User: What surface does this minibinder cover on its target, a GAF and ANTAR domain-containing protein from Micrococcales?

Target: MVDDSTPGPTDFGAELCAAFQQNLPITGVAVSAFPGMVPETPICASDAISARIDEMQFELGEGPRWTAMRTRRPVALPNVKSDGHPQWPVFAKALLTLDVSALFEFPLVLGSMDIGVVELYSTASGPLSPADHAKALQLADAAAWKLLRHLLTAAPLDATAPYRDDGPRLSRREIHQATGMVLAQAGVSATDALLLLRAHAFAQGRPVHEVARDVVGRILDFTPTGGGGGDGSVQ

Starting binder: SDSDDDVYEIMKRRVKRMIEELKEALKEGKPEEAIKLLLQIIFLMKYFVDDDDDNKELVEEVYELIEIVLELIEN

Predicted structure:
Amino acid sequence: MVDDSTPGPTDFGAELCAAFQQNLPITGVAVSAFPGMVPETPICASDAISARIDEMQFELGEGPRWTAMRTRRPVALPNVKSDGHPQWPVFAKALLTLDVSALFEFPLVLGSMDIGVVELYSTASGPLSPADHAKALQLADAAAWKLLRHLLTAAPLDATAPYRDDGPRLSRREIHQATGMVLAQAGVSATDALLLLRAHAFAQGRPVHEVARDVVGRILDFTPTGGGGGDGSVQ
Amino acid sequence: SDSDDDVYEIMKRRVKRMIEELKEALKEGKPEEAIKLLLQIIFLMKYFVDDDDDNKELVEEVYELIEIVLELIEN
């Protein structure tokens, strides 16, 4: 007898985000995975603003998430509308267009492994209280572990599953096809072809699956221009 | 085109090599290195999981490694 109340794989992200919303005085939350050499993958966003905050930092290649990941320490923007953030000039300006008064970034770290980031926003200004900050750290530690376990146990390898949400929203077929095309275009290994896709996505502030789609559609081409490796060209 | 088949085989060979590196990391007592390799293996396997008998054995081996690694990090 299967317990129908047990969440399926597609519910993992929603439950992960809900843990923060239910336990902290915040308006919204987004979680993204960044486990080393694989593409950054959105895991959950509780609302459109949370999703936009995540997407802007990915698209721009700047923002407090990158500082939190690099330092492995939380970053707080407790007064978004009144404080200047010269280290993120484009992101800070874009953030002012949203109904966001405070933003908090918590790295998801296990030992020496960087697993991802949690981004919390509030429509109320001010820092998290010491008690809420401590709870956010505790929730981030638990989320890091849950996310790592999810990434390791998500059965993307089960070809018999008729419908599965494998966490990352990357199209396996599009990325597979693009990797093959880049390998042929640039004359590199499959690992290096994937790395070129990731590097181009990072440089352009775009999701890797969109870059893959452009390669498959022959809009983007990594064929060398005579003296170097492929650099990606728009046609 | 035929380039998709070539990439598929290149990726499969790459995954098999990474599995051996993962086993070496476990033998050397480097569980974080093994975890990082395993995550990369899982991500790359998304490109070619299908009904092929060769892939079935590879998938089963990866599931076994997942269980081994999970027990190590949970203890």
């Amino acid at each position: 007898m299967v317990d129908d109340s047990t969440p399926g794989p597609t519910d993992f992200g929603a439950e992960l985000c809900a843990a923060f919303q239910q336990n902290l005085p915040i308006t919204g939350v987004a979680v993204s995975a960044f486990p080393g050499m694989v593409p950054e993958t959105p895991i959950c966003a509780s609302d459109a603003i949370s999703a936009r905050i995540d997407e802007m930092q990915f698209e721009l290649g700047e923002g407090p998430r990158w500082t939190a990941m690099r330092t492995r320490r939380p970053v707080a923007l407790p007064n978004v509308k009144s404080d200047g953030h010269p280290q993120w000039p484009v992101f800070a300006k874009a953030l002012l267009t949203l109904d966001v008064s405070a933003l908090f970034e918590f790295p998801l770290v296990l030992g020496s492994m960087d697993i991802g980031v949690v981004e919390l926003y509030s429509t109320a200004s001010g820092p998290l209280s010491p008690a809420d900050h401590a709870k956010a750290l505790q929730l981030a530690d638990a989320a890091a572990w849950k996310l790592l376990r999810h990434l390791l146990t998500a059965a993307p390898l089960d070809a018999t599953a008729p419908y599965r949400d494998d966490g990352p929203r990357l199209s396996r077929r599009e990325i597979h096809q693009a990797t093959g095309m880049v390998l042929a275009q640039a004359g590199v290994s499959a690992t290096d072809a994937l790395l070129l896709l990731r590097a181009h996505a990072f440089a352009q502030g775009r999701p890797v699956h969109e870059v893959a789609r452009d390669v498959v559609g022959r809009i983007l081409d990594f064929t060398p221009t005579g003296g170097g490796g492929g650099d990606g060209s728009v046609q | 085109s035929d380039s998709d088949d070539d990439v598929y085989e290149i990726m499969k060979r790459r995954v098999k090599r990474m599995i051996e590196e993962l086993k070496e990391a476990l033998k050397e007592g480097k569980p974080e290195e093994a975890i990082k390799l395993l995550l990369q293996i899982i991500f790359l396997m998304k490109y070619f999981v299908d009904d092929d008998d060769d892939n079935k054995e590879l998938v089963e081996e990866v599931y076994e490694l997942i269980e081994i690694v999970l027990e190590l990090i949970e203890n």

Advisor: The 75-residue helical binder covers two target helices and nearby loops. One target helix presents Trp145, Arg149 and Leu152, and the other His176. The target's loops add Met37, Val38, Pro39, Ser112, Met113 and Leu157, making a largely nonpolar surface with scattered polar groups. All structures and binding effects here are predictions from modelled interfaces, not measurements.

User: What does the mutation F43W do in the first round?

Advisor: Binder Phe43, in helix 2, rests on target Val38 and Pro39. The mutation is computed to be favorable and gives the new working design. Trp43 keeps both contacts, reaches target Thr179, Gly180 and Ala190, and hydrogen-bonds to His176. Its larger ring probably fills the site better while supplying a donor that phenylalanine lacks.

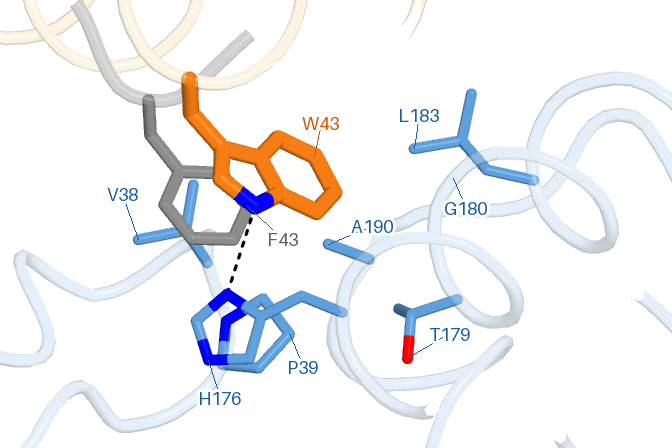
F43W, with the old side chain gray, the new one orange, and target residues including Val38, Pro39 and His176 blue. The close-ups each come from a single predicted structure, whose polar contacts are dashed; the text counts only contacts that most of the models share.

User: What about F48Y?

Advisor: Binder Phe48, in helix 2, lies against target Gly180 and Met181. The change is computed to be neutral, so phenylalanine stays. Tyrosine adds hydrogen bonds to the target backbone at Gln177 and Met181, which may only repay the cost of taking its hydroxyl out of water.

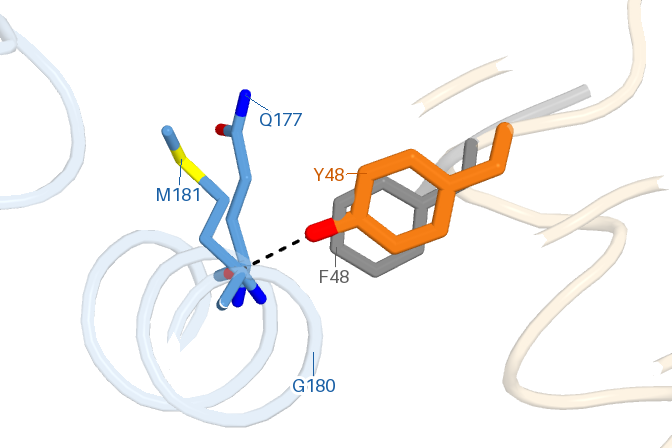
F48Y beside target Gln177, Gly180 and Met181.

User: And D4A, in helix 1?

Advisor: Binder Asp4 only grazes target Arg218 in this model. The computed effect is neutral, and the mutation is dropped. Alanine sits against Arg218, suggesting that a negative charge matters little here.

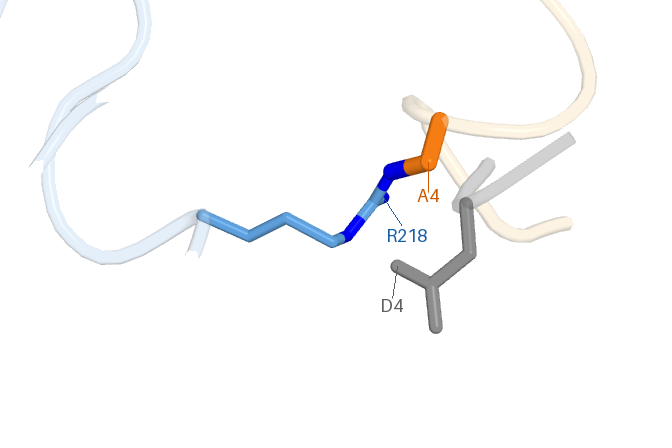
D4A beside target Arg218.

User: How does Q40Y+D51E fare?

Advisor: Binder Gln40, in helix 2, contacts target Met37, while Asp51, in a binder loop, brushes target Ala159. The pair is computed to be favorable, and both join the working design. Tyr40 still meets Met37, and Glu51 only skims target residues 157 to 159. An aromatic ring may suit the methionine better, but the contacts change little and neither mutation can be credited alone.

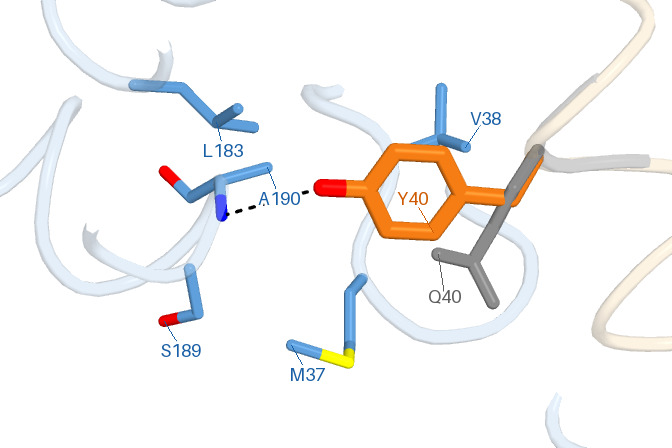
Q40Y near target Met37, Val38 and Ala190.

User: What happens with I35R+I73H?

Advisor: Binder Ile35, in helix 2, touches target Met113, and Ile73, in helix 3, touches target Trp145 and Leu148. This round is computed to be strongly unfavorable and is discarded. The binder can no longer be placed reliably, so its new contacts are unknown. Charged or polar groups plausibly suit these oily patches poorly, though either mutation could be responsible.

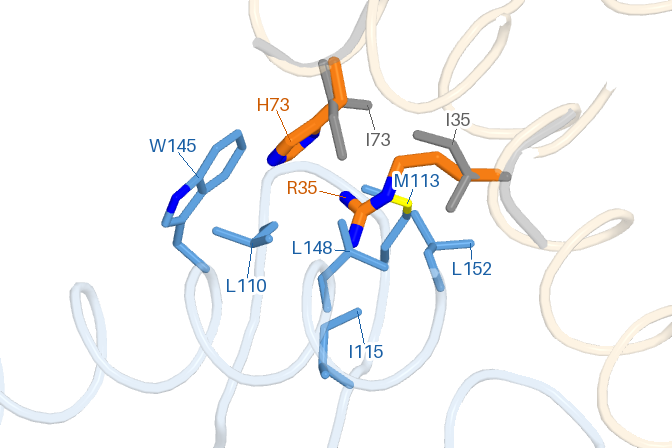
I35R+I73H laid onto the earlier design's pose, near target Met113, Trp145 and Leu148.

User: What about E32D+E51N?

Advisor: Binder Glu32, in helix 2, hydrogen-bonds to the side chain and backbone of target Ser112 and lies against it and Met113. Binder Glu51 has only glancing contacts. Together the mutations are computed to be unfavorable, so neither is kept. Asp32 retains the hydrogen bonds but fits less closely against Ser112, Asn51 just brushes target Leu157, and binder Tyr40 loses target Met37. Shorter reach at position 32 may contribute, but is not isolated.

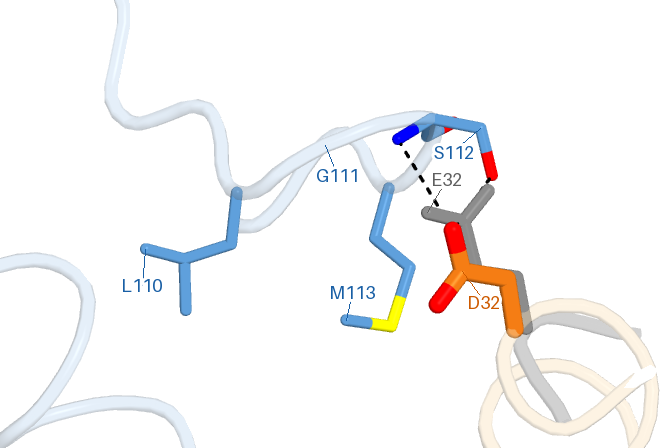
E32D beside target Ser112 and Met113.

User: And I10A+Y40E?

Advisor: Binder Ile10, in helix 1, meets target Ala184, and Tyr40 leans on target Met37. The combination is computed to be unfavorable, and the working design stands. Ala10 has no lasting target contact, while Glu40 still reaches Met37. The cost could come from lost nonpolar contact, a charge beside methionine, or both.

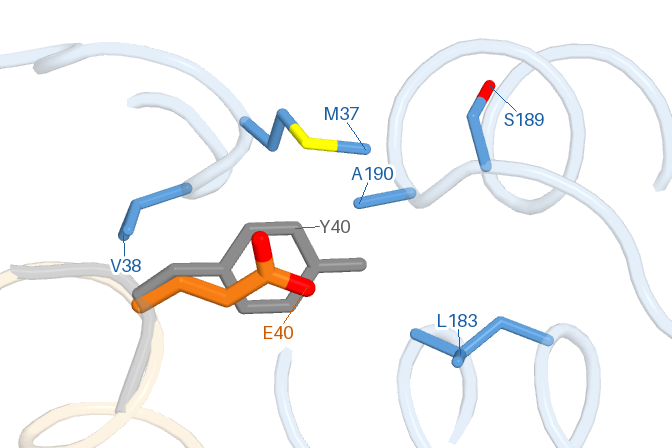
Y40E near target Met37, Val38 and Ala190.

User: What does I42Y+M45I do?

Advisor: In binder helix 2, Ile42 contacts target Leu152 and Met45 contacts target Leu157. Computed to be strongly unfavorable, the pair is set aside. Tyr42 instead meets target Leu151 and hydrogen-bonds to the backbone of Ala154, while Ile45 loses steady contact. Tyrosine may be too bulky here, and branched isoleucine may lack methionine's reach.

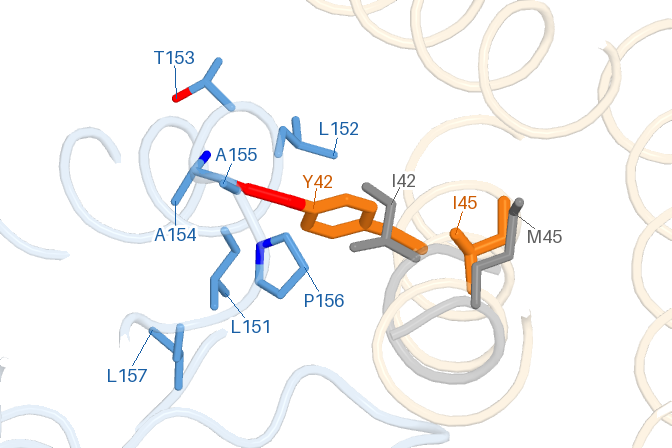
I42Y+M45I near target Leu151, Leu152, Ala154 and Leu157.

User: How about D4W?

Advisor: In the current working design, binder Asp4 lies against target Arg218, forming a salt bridge and a backbone hydrogen bond. The swap is computed to be neutral and is not adopted. Trp4 rests on target Met181 and Arg218, perhaps trading polar bonds for packing of similar value.

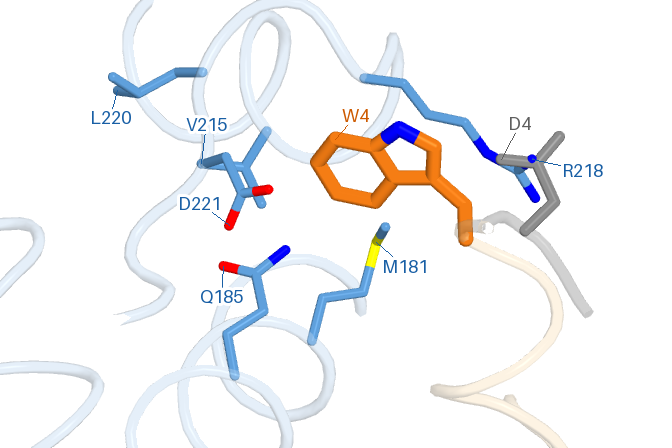
D4W near target Met181, Gln185 and Arg218.

User: What comes of Y63F+E74V?

Advisor: In binder helix 3, Tyr63 touches target Pro156 and Glu74 forms a salt bridge with target Arg149. The result is computed to be strongly unfavorable, so both original residues stay. Phe63 contacts target Leu157, and Val74 has no stable partner. Losing the salt bridge is a plausible cause, although the missing tyrosine hydroxyl could also matter.

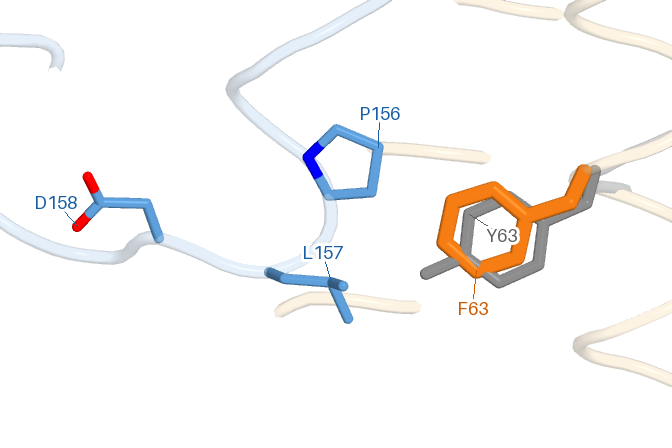
Y63F beside target Pro156, Leu157 and Asp158.

User: And D4E?

Advisor: Binder Asp4 is paired with target Arg218. Lengthening it is computed to be neutral, and aspartate remains. Glu4 hardly reaches the arginine, so that salt bridge seems to contribute little.

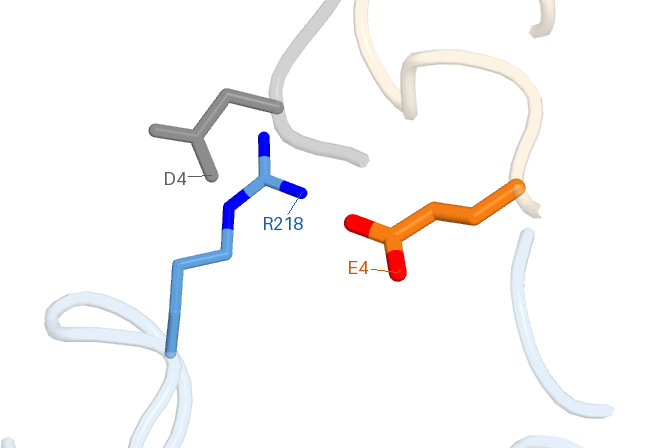
D4E beside target Arg218, with the old binder laid onto the new pose.

User: What does I73L change?

Advisor: Binder Ile73 sits against target Trp145 and Leu148. This round is computed to be neutral, leaving the working design unchanged. Leucine keeps both contacts, suggesting that either nonpolar shape fits.

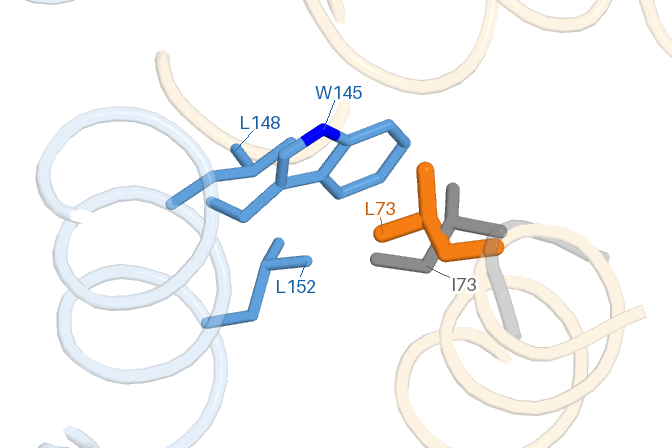
I73L near target Trp145, Leu148 and Leu152.

User: How does M11I+Y47N turn out?

Advisor: Binder Met11, in helix 1, contacts target Gly180, Leu183 and Ala184. Tyr47, in helix 2, contacts target His176 and Gln177. The pair is computed to be favorable and enters the working design. Ile11 keeps only Ala184, and Asn47 makes only faint contacts. Elsewhere, binder Arg14 gains a hydrogen bond to the backbone of target Val188, and binder Lys46 meets target Leu157. The mutated residues' own contacts do not explain the gain, though smaller side chains may let their neighbors settle closer.

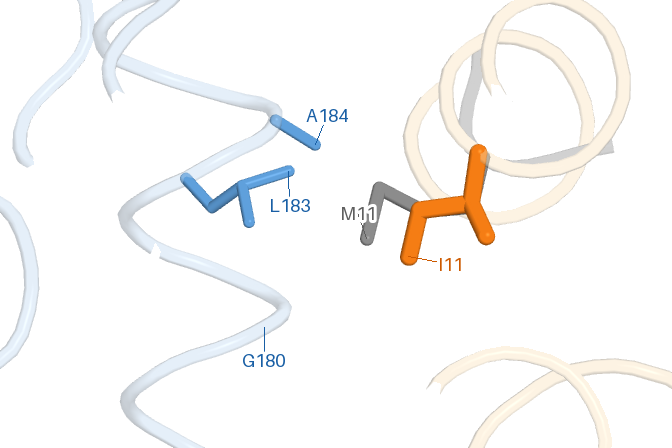
M11I beside target Gly180, Leu183 and Ala184.

User: What about E32Y?

Advisor: Binder Glu32 holds target Ser112 through hydrogen bonds and also touches Met113. Tyrosine is computed to be unfavorable and is not kept. Only the Met113 contact survives, suggesting that a ring cannot replace the carboxylate's fit to the serine.

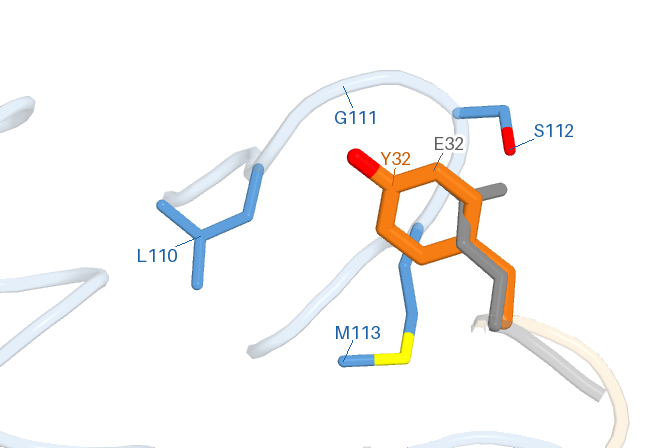
E32Y beside target Ser112 and Met113.

User: And V7E?

Advisor: Binder Val7, in helix 1, touches target Met181. The mutation is computed to be neutral, so valine stays. Glu7 adds contact with target Ala184, a hydrogen bond to Gln185 and a salt bridge with Arg218, while binder Asp4 loses its packing against that arginine. The two acids may simply compete for one partner.

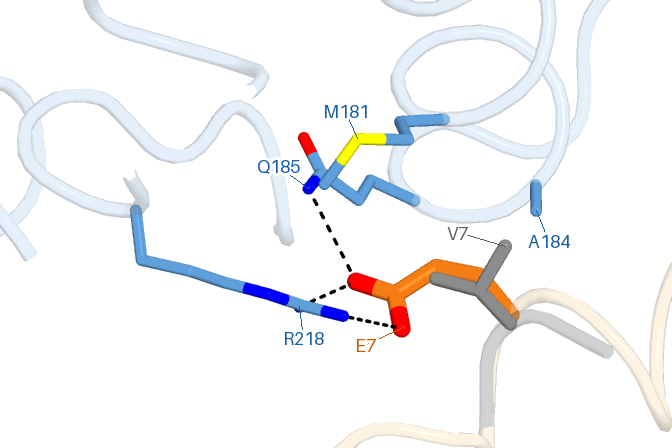
V7E near target Met181, Ala184, Gln185 and Arg218.

User: What happens with W43F?

Advisor: Binder Trp43 now contacts target Val38, Pro39, Leu183 and Ala190 and hydrogen-bonds to His176. The reversal is computed to be unfavorable, and tryptophan stays. Phenylalanine touches Val38, Pro39 and His176 but loses the rest, including the hydrogen bond. That supports a role for the larger ring and its donor.

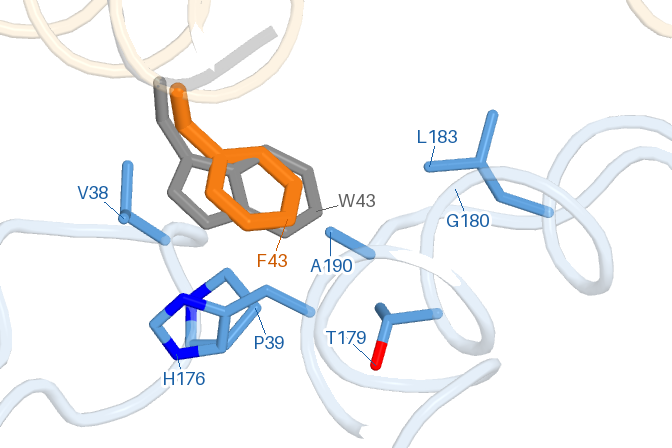
W43F among target Val38, Pro39, His176, Leu183 and Ala190.

User: And W43Q?

Advisor: Binder Trp43 spans the same site, from target Val38 to His176. Glutamine is computed to be strongly unfavorable and is discarded. No trustworthy bound arrangement emerges, so contacts cannot be assigned. Since glutamine can also donate a hydrogen bond, the broad aromatic surface is probably what it lacks.

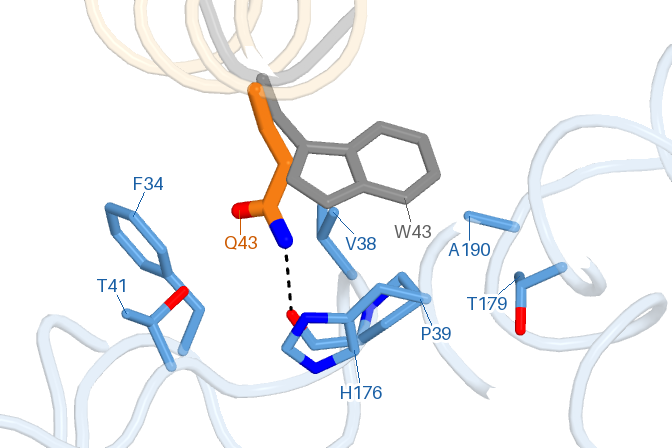
W43Q near target Val38, Pro39 and His176.

User: What does K46N+E74D do?

Advisor: Binder Lys46, in helix 2, lies against target Leu157, and Glu74 pairs with target Arg149. The combination is computed to be neutral and is not carried forward. Asn46 meets target Pro156, and Asp74 preserves the salt bridge, although binder Ile42 and Val62 lose Leu157. Charge may matter more than length at position 74.

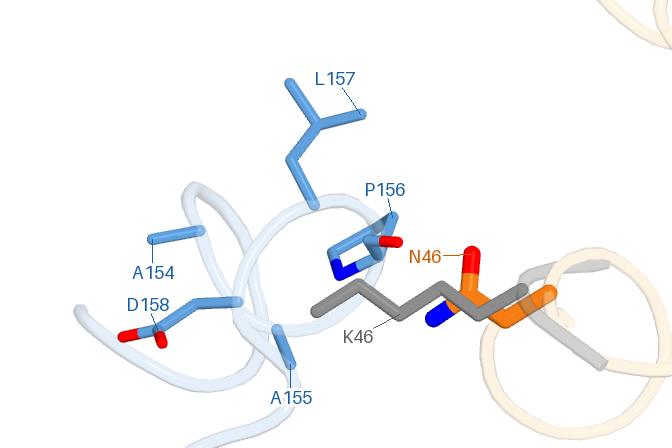
K46N beside target Pro156 and Leu157.

User: Which design is best overall?

Advisor: The working design carrying M11I+Q40Y+F43W+Y47N+D51E. It is computed to be strongly favorable relative to the start, with a confidently predicted interface.

Final binder: SDSDDDVYEIIKRRVKRMIEELKEALKEGKPEEAIKLLLYIIWLMKNFVDEDDDNKELVEEVYELIEIVLELIEN

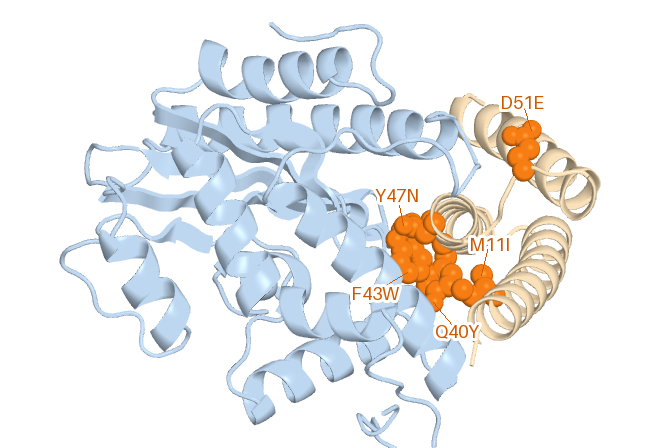
The whole final complex, with the target pale blue, the binder pale orange, and side chains that differ from the start as orange spheres.

User: What does this target want from a binder?

Advisor: The clearest predictions, from single mutations, favor tryptophan at binder position 43, bridging target Val38, Pro39 and His176, and glutamate over tyrosine at 32, facing target Ser112.

Paired mutations give less certain guidance. They favor aliphatic side chains at binder positions 10, 35, 42 and 73, against target Ala184, Met113, Leu152 and Leu148 respectively. They also favor binder Met45 and Tyr63 near target Leu157, and an acid at 74 opposite target Arg149. Binder Tyr40 with Glu51, and Ile11 with Asn47, are supported as pairs.

Binder position 4 tolerates varied chemistry, and extra polar bonds at 7 or 48 bring no predicted gain in binding. The predictions argue against shrinking Trp43 and, more tentatively, against putting polar groups on the nonpolar patches, crowding position 42 or removing the charge at 74.